Biochemist: The target is a DUF3006 domain-containing protein from Bacillus, with this sequence: MNVYIDDVSIEYIEVTRMGDKELRLKPTDAVVRYELIKGDNCLSGKLSIPFDEYKEMKHEDLINKIQANLF

The starting minibinder is: NSSSSVSIEEVEELARELDEQKQEVIRLLEEKAPEEEDFIIIEEEDEDDDGGDGNTYVVKRRRSLNPPGYKGEMRKLFNELQRKLEEELQQ

Backbone model:
């Protein structure tokens, strides 16, 4: 069974200090959309990872995390 | 352009490109982060709030972005090359 990443979205909020017009950004999560393929069978899924964890992960780490969550 | 031969070095180079694009996006997001180490986020303003010590932020919008290396043709190409390499190693 092979894992393929289709998309990674970083979710964040735009915030301002009261009385201030300058937007600040606070990332919250990374949403990883993936597919599992074996022969003719395909399943798709989604995994939400806290941003602080995601920022330390490379592509292979994402694959391994998806595989670990499925077994 | 008819050559589809894939090497381990090519897969590793694509992986580095993905990581570089990710780190660039992270750097841009952190450049615009709230300046305070301890800040408070609230969903809406309270009209009676006196502004406090200036570490309180109000949510204006929720947004999403894609790191460039995970959208379009680059992401699909990388996943296809990785799949092909794994099949060759299992022979």

Structural biologist: Every structure and outcome here is computed, and none has been checked by experiment.

Biochemist: Does binding go down after changing Leu65 to Ile in the binder's second strand?

Structural biologist: No, it is predicted to go up, and this candidate becomes the parent. Ile keeps the backbone hydrogen bond to target Ile10 and still rests against target Tyr12, though its side chain leaves Ile10. Binder Leu29 now reaches Tyr12 too, and binder Gln23 bonds to the backbone of target Lys55. Beta-branched residues favor strands, so Ile may steady the pairing.

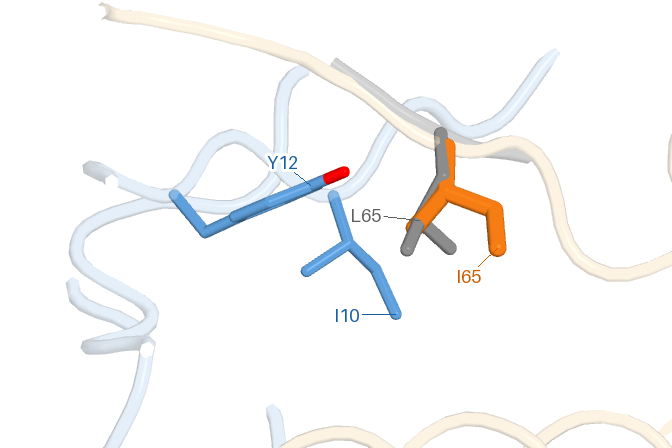
Leu65 to Ile beside target Ile10 and Tyr12, with the old side chain gray, the new one orange and target residues blue. In every panel, a dashed line is a polar contact in that particular model; the discussion ignores those that don't recur across predictions.

Biochemist: Should I expect Arg83 to Ser, in the binder's second helix, to leave binding intact or change it?

Structural biologist: Leave it about intact, by the prediction, so the parent stays. Arg lies against target Tyr4, whereas Ser only grazes Tyr4 and Asn2, and binder Gln23 loses its new bond. The long side chain seems dispensable.

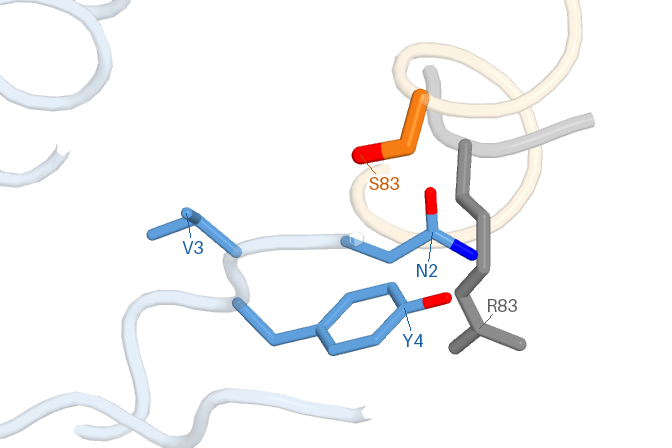
Arg83 to Ser near target Asn2, Val3 and Tyr4, with the old binder laid onto the new pose.

Biochemist: Where does Lys71 to Ser, in a binder loop, stand relative to the parent?

Structural biologist: Level with it in predicted binding, and it isn't kept. Lys forms a salt bridge with target Asp7, while Ser makes no lasting contact. A charge pair on a flexible loop may be worth little because water competes for both partners.

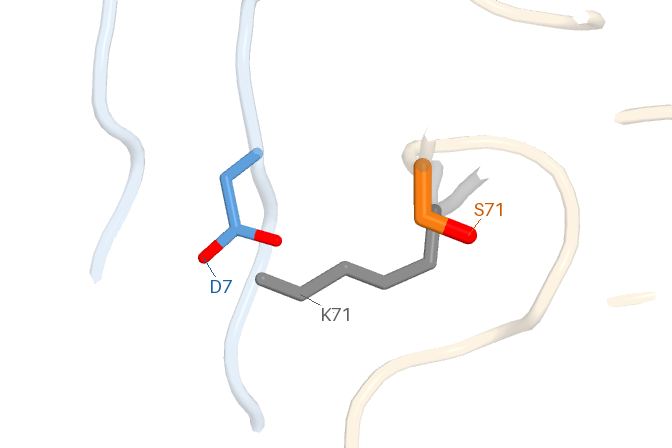
Lys71 to Ser near target Asp7.

Biochemist: Any binding penalty from Pro34 to Lys, in the loop after the binder's first helix?

Structural biologist: Yes, a large predicted penalty, so Pro stays. It sits against target Arg24, and with Lys no reliable complex emerges. Proline's ring probably shapes this loop, and a positive charge beside Arg24 could add to the cost.

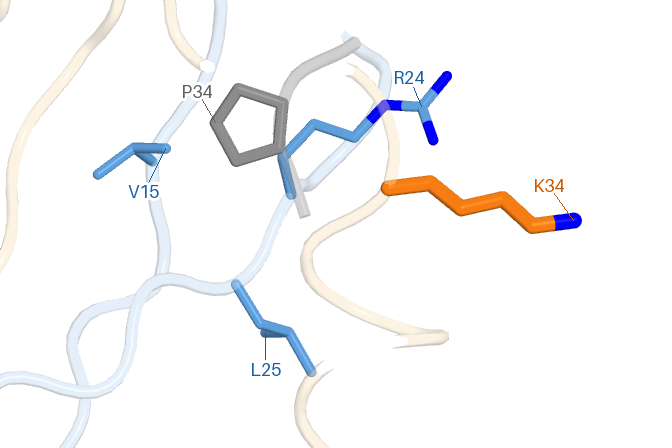
Pro34 to Lys near target Val15, Arg24 and Leu25, with the variant laid onto the parent's pose.

Biochemist: If we introduce Tyr57 to Asp in the second strand, should the binder improve?

Structural biologist: No, expect a steep decline, and the parent stands. Tyr spreads across target Val15, Thr16, Arg17 and Arg24 and hydrogen-bonds to Arg17. With Asp, the binder can't be placed with confidence. A negative charge might seem suited to those arginines, but it apparently can't substitute for the ring's broad surface.

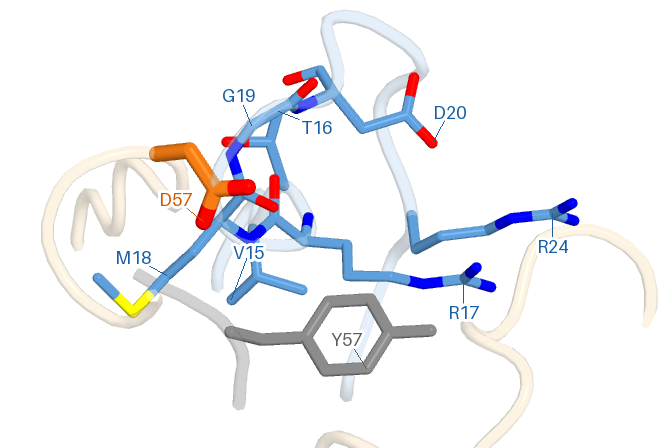
Tyr57 to Asp near target Val15, Thr16, Arg17 and Arg24, with the variant laid onto the parent's pose.

Biochemist: What verdict would you give Arg61 to Ile, further along that strand?

Structural biologist: Strongly unfavorable in the prediction, so it is dropped. Arg pairs backbones with target Glu14, lies along its side chain and forms a salt bridge with it. The Ile candidate has no dependable binding mode. Although Ile suits strands, it offers that carboxylate no partner, which may explain the loss.

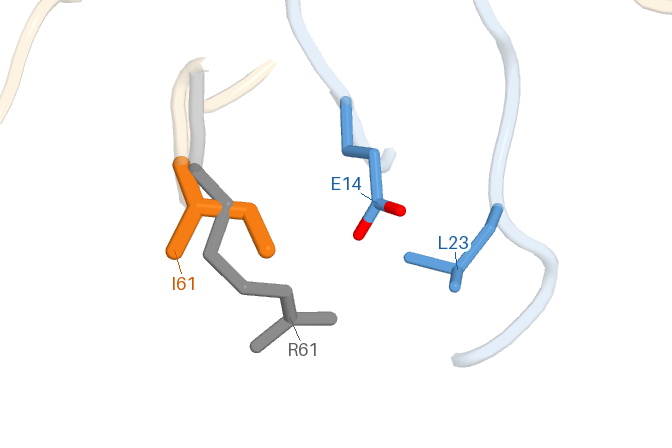
Arg61 to Ile near target Glu14 and Leu23.

Biochemist: Does binding drop with Arg62 to Lys, the next binder residue?

Structural biologist: No, predicted binding stays about level, and Arg remains. Both rest against target Ile13, presumably through their aliphatic stems. Binder Gln23 loses its bond and binder Ile41 leaves target Lys26, with little apparent cost.

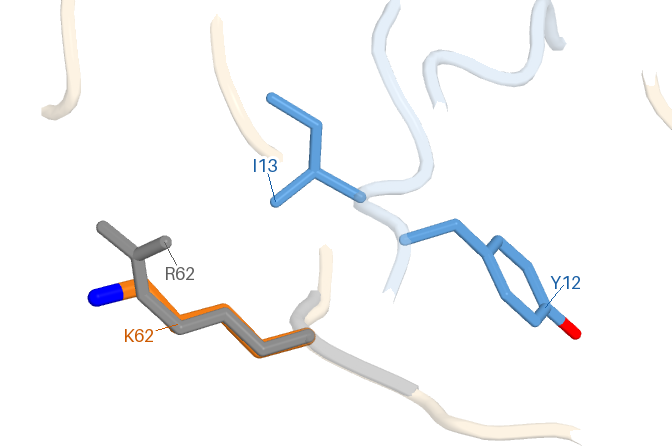
Arg62 to Lys beside target Tyr12 and Ile13.

Biochemist: Would Tyr57 to Phe preserve binding or alter it?

Structural biologist: The prediction has it essentially preserved, and the parent is unchanged. Phe covers the same target residues, Val15, Thr16, Arg17 and Arg24. The hydrogen bond to Arg17 goes, as does binder Glu35's packing against Arg24. That suggests the ring matters much more than the hydroxyl.

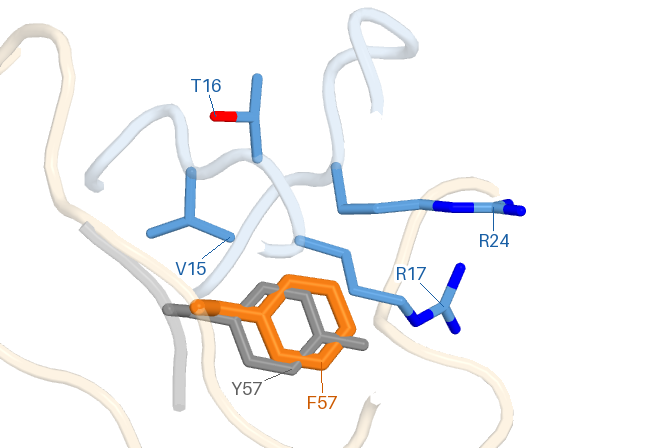
Tyr57 to Phe beside target Val15, Thr16, Arg17 and Arg24.

Biochemist: How does Arg62 to Phe compare with the parent?

Structural biologist: Far behind in predicted binding, so it is set aside. Arg's contact with target Ile13 might seem to invite a hydrophobic ring, yet no trustworthy complex results. Since Lys is tolerated, the position may need a slender, flexible side chain, a positive charge, or both.

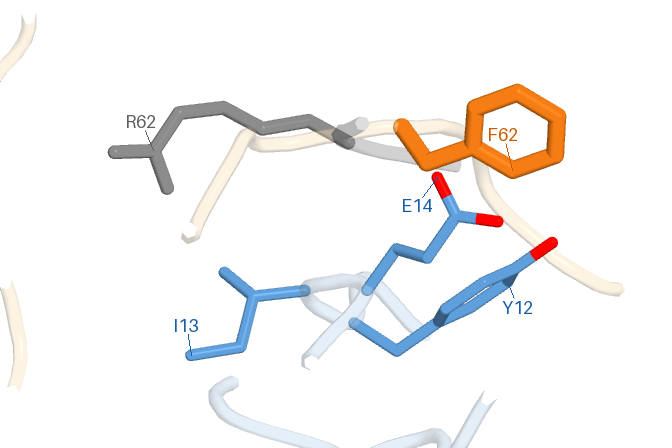
Arg62 to Phe near target Tyr12, Ile13 and Glu14.

Biochemist: Is there a cost to Met74 to Glu, in the binder's second helix?

Structural biologist: None; it's a predicted bonus, and this candidate is the new parent. Neither side chain holds a contact with the target, so the effect looks indirect. Binder Tyr70 gains a backbone hydrogen bond with target Val8, binder Arg75 bonds to the backbone of target Ile5, and binder Leu29 meets target Ile10. Meanwhile, binder Leu18 leaves target His59, and the salt bridge from binder Lys71 disappears. The contacts don't reveal why Glu causes this shift.

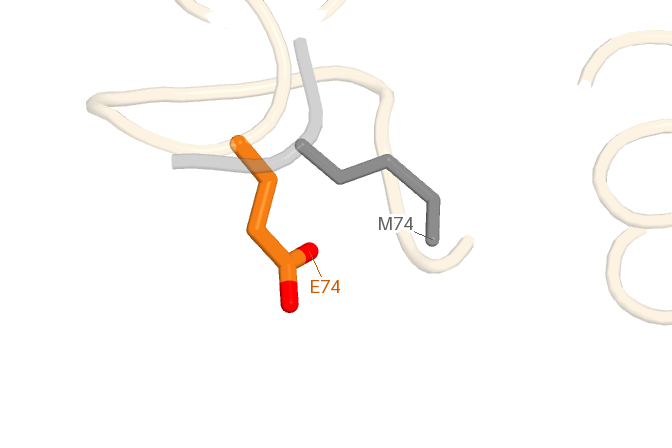
Met74 to Glu, with no target residue close enough to be drawn.

Biochemist: Should we expect an improvement from Glu86 to Ser, near the end of that helix?

Structural biologist: No, expect a large decline, so Glu stays. It hydrogen-bonds to target Tyr4, while Ser merely brushes target Asn2. A new bond from binder Gln82 to target His59 doesn't compensate. Glu's reach and carboxylate probably help fasten this end of the helix.

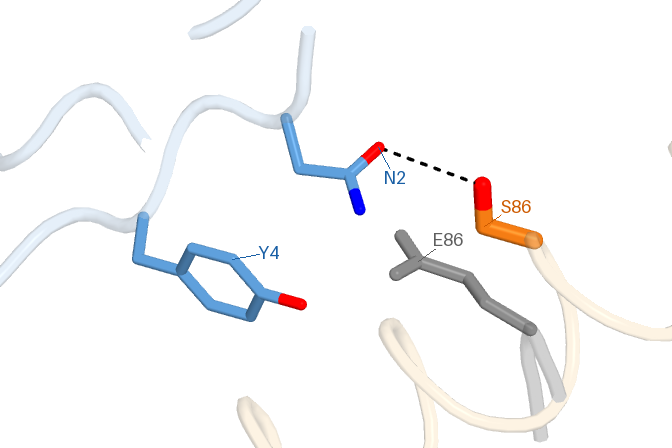
Glu86 to Ser near target Asn2 and Tyr4.

Biochemist: What is your verdict on Lys60 to Val, in the binder's second strand?

Structural biologist: Neutral; predicted binding is flat, and the replacement isn't adopted. Val retains the backbone bond with target Glu14 and the contact with Thr16, and adds target Val15 and Leu23. However, binder Val58 loses target Met18. The backbone pairing seems to count for more than either side chain.

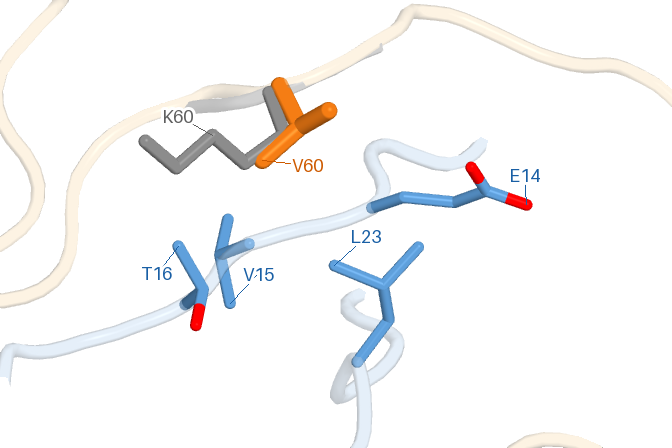
Lys60 to Val beside target Glu14, Val15, Thr16 and Leu23.

Biochemist: Does Val25 to Tyr, in the binder's first helix, lower binding?

Structural biologist: Yes, sharply in the prediction, so Val is retained. It only skims target Ile10, and Tyr finds no stable target contact. Binder Leu29 loses target Tyr12, and binder Ala33 and Tyr57 both lose target Arg24. New contacts from binder Pro67 to target Val8 and binder Glu86 to target Asn2 don't make up for that. The bulky ring may displace its neighbors.

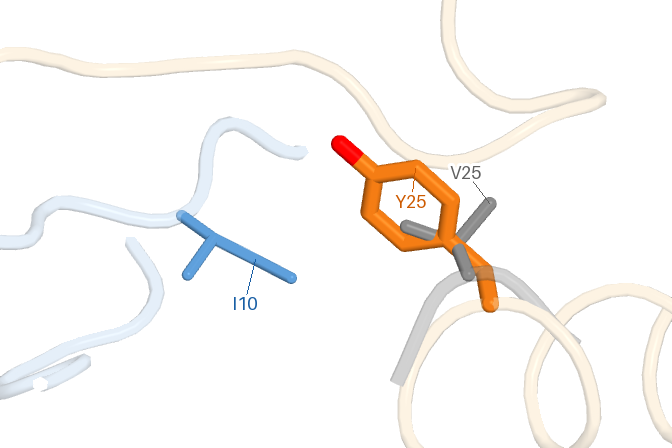
Val25 to Tyr near target Ile10.

Biochemist: Will Lys32 to Val, at the end of that helix, leave binding as it is?

Structural biologist: No, the prediction is much worse, and Lys stays. It makes a backbone hydrogen bond with target Leu25 and lies against that residue. With Val, the docking becomes uncertain. Beta-branching is awkward in helices and may distort the backbone that has to meet Leu25.

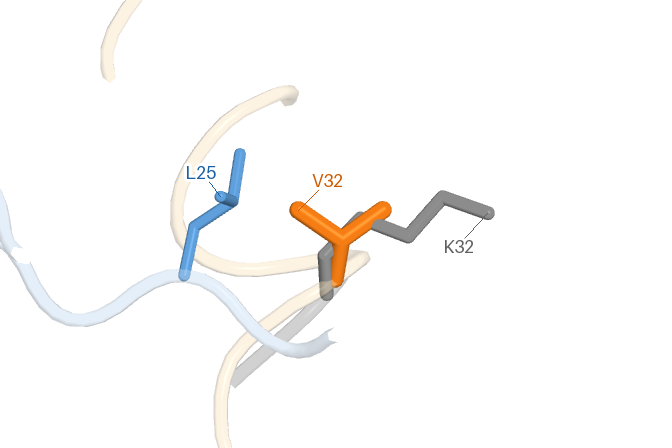
Lys32 to Val near target Leu25.

Biochemist: Where does Tyr57 to Thr place the binder against the parent?

Structural biologist: A long way behind in predicted binding, so it goes no further. The ring's coverage of target Val15, Thr16, Arg17 and Arg24 gives way to no convincing arrangement at all. Thr favors strands and has a hydroxyl, but like Asp it is small. With Phe tolerated, an aromatic surface is the likely requirement.

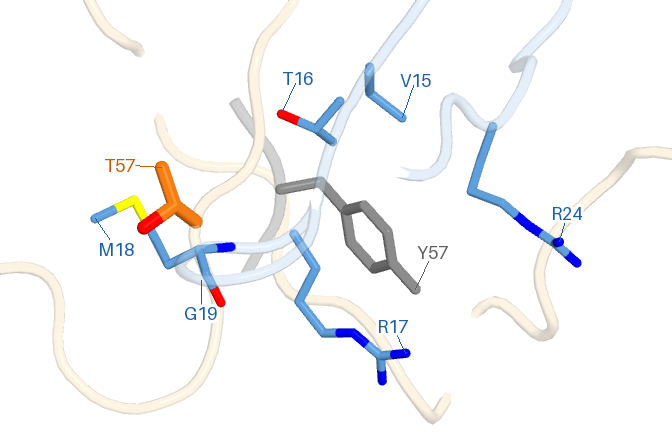
Tyr57 to Thr near target Val15, Thr16, Arg17 and Arg24, with the variant laid onto the parent's pose.

Biochemist: Does Pro34 to Tyr carry a penalty?

Structural biologist: Yes, a clear one is predicted, and the parent holds. Tyr keeps Pro's contact with target Arg24 and adds target Val15 and Lys26. But Arg24 loses its hydrogen bond to binder Ala33, its salt bridge with binder Glu35 and its contact with binder Tyr57. Since both Lys and Tyr do worse, Pro probably positions the surrounding residues around that arginine.

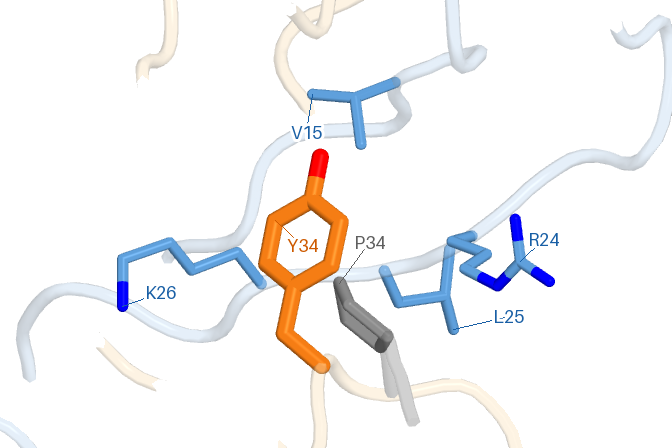
Pro34 to Tyr beside target Val15, Arg24, Leu25 and Lys26.

Biochemist: Would Lys22 to Tyr, in the first helix, improve the binder?

Structural biologist: No, expect a major decline, so Lys is kept. It lies along target Tyr54 and Lys55 and hydrogen-bonds to the backbones of Tyr54 and Met57. Tyr instead touches target Val8 and bonds to its backbone. Binder Gln82 gains a bond to target His59, but binder Gln23, Leu29 and Val58 lose contacts. Lys likely caps the end of a target helix, where a positive amine suits the exposed carbonyls.

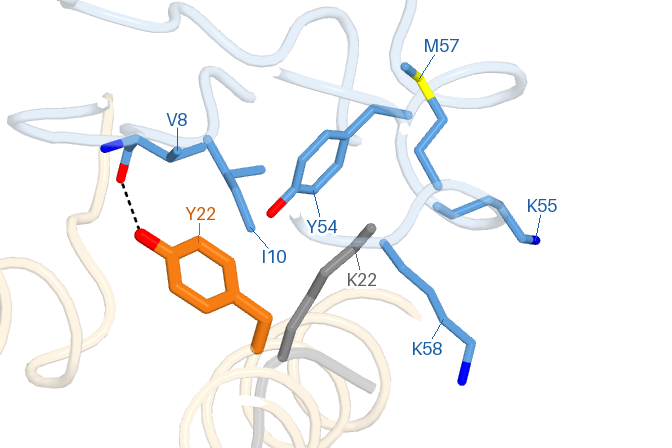
Lys22 to Tyr among target Val8, Ile10, Tyr54, Lys55, Met57 and Lys58.

Biochemist: How would you judge Pro67 to Leu, in the loop after the binder's second strand?

Structural biologist: Unfavorable; predicted binding goes down, and Pro stays. It rests on target Ile10, whereas Leu moves to target Val8 and pairs with its backbone. Binder Asn66 and Tyr70 lose their own bonds to Val8, and binder Gln23 loses its bond too. Fresh contacts from binder Leu18, Lys22 and Tyr70 don't offset this. Proline's rigidity probably keeps the loop aligned.

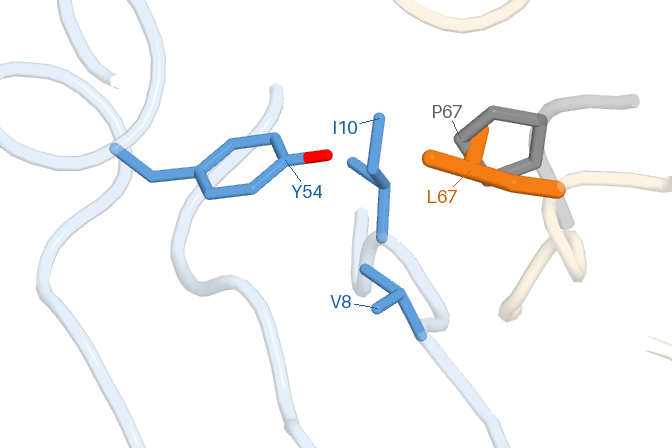
Pro67 to Leu near target Val8, Ile10 and Tyr54.

Biochemist: Which design comes out best overall?

Structural biologist: The one carrying Leu65 to Ile and Met74 to Glu, which is predicted to bind far better than the starting design, with a confidently modelled interface. Its sequence is: NSSSSVSIEEVEELARELDEQKQEVIRLLEEKAPEEEDFIIIEEEDEDDDGGDGNTYVVKRRRSINPPGYKGEERKLFNELQRKLEEELQQ

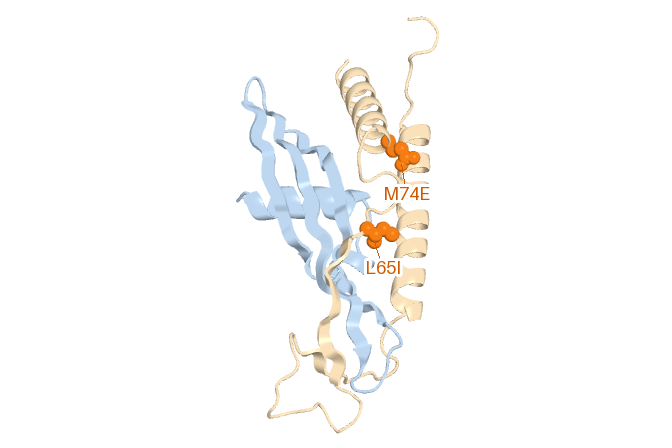
The final complex, with the target pale blue, the binder pale orange and the side chains that differ from the start as orange spheres.

Biochemist: So what does this target want from a binder?

Structural biologist: The predictions favor a strand that pairs with the target's backbone from Ile10 to Thr16. Along that binder strand, they prefer an aromatic ring at 57, Arg at 61 facing target Glu14, Arg or Lys at 62, and Ile over Leu at 65.

Around it, they favor binder Lys22 for the carbonyls of target Tyr54 and Met57, a compact residue at 25, Lys32 against target Leu25, and Glu86 reaching target Tyr4. Prolines at 34 and 67 appear to organize the loops, and Glu is preferred to Met at 74 despite lying outside the contact surface. Binder positions 60, 71 and 83 tolerate the smaller residues tried.

They argue against shrinking 57 or 86, putting Ile at 61 or Val at 32, placing rings at 22, 25 or 62, and giving up either proline, even when the replacement makes new contacts of its own.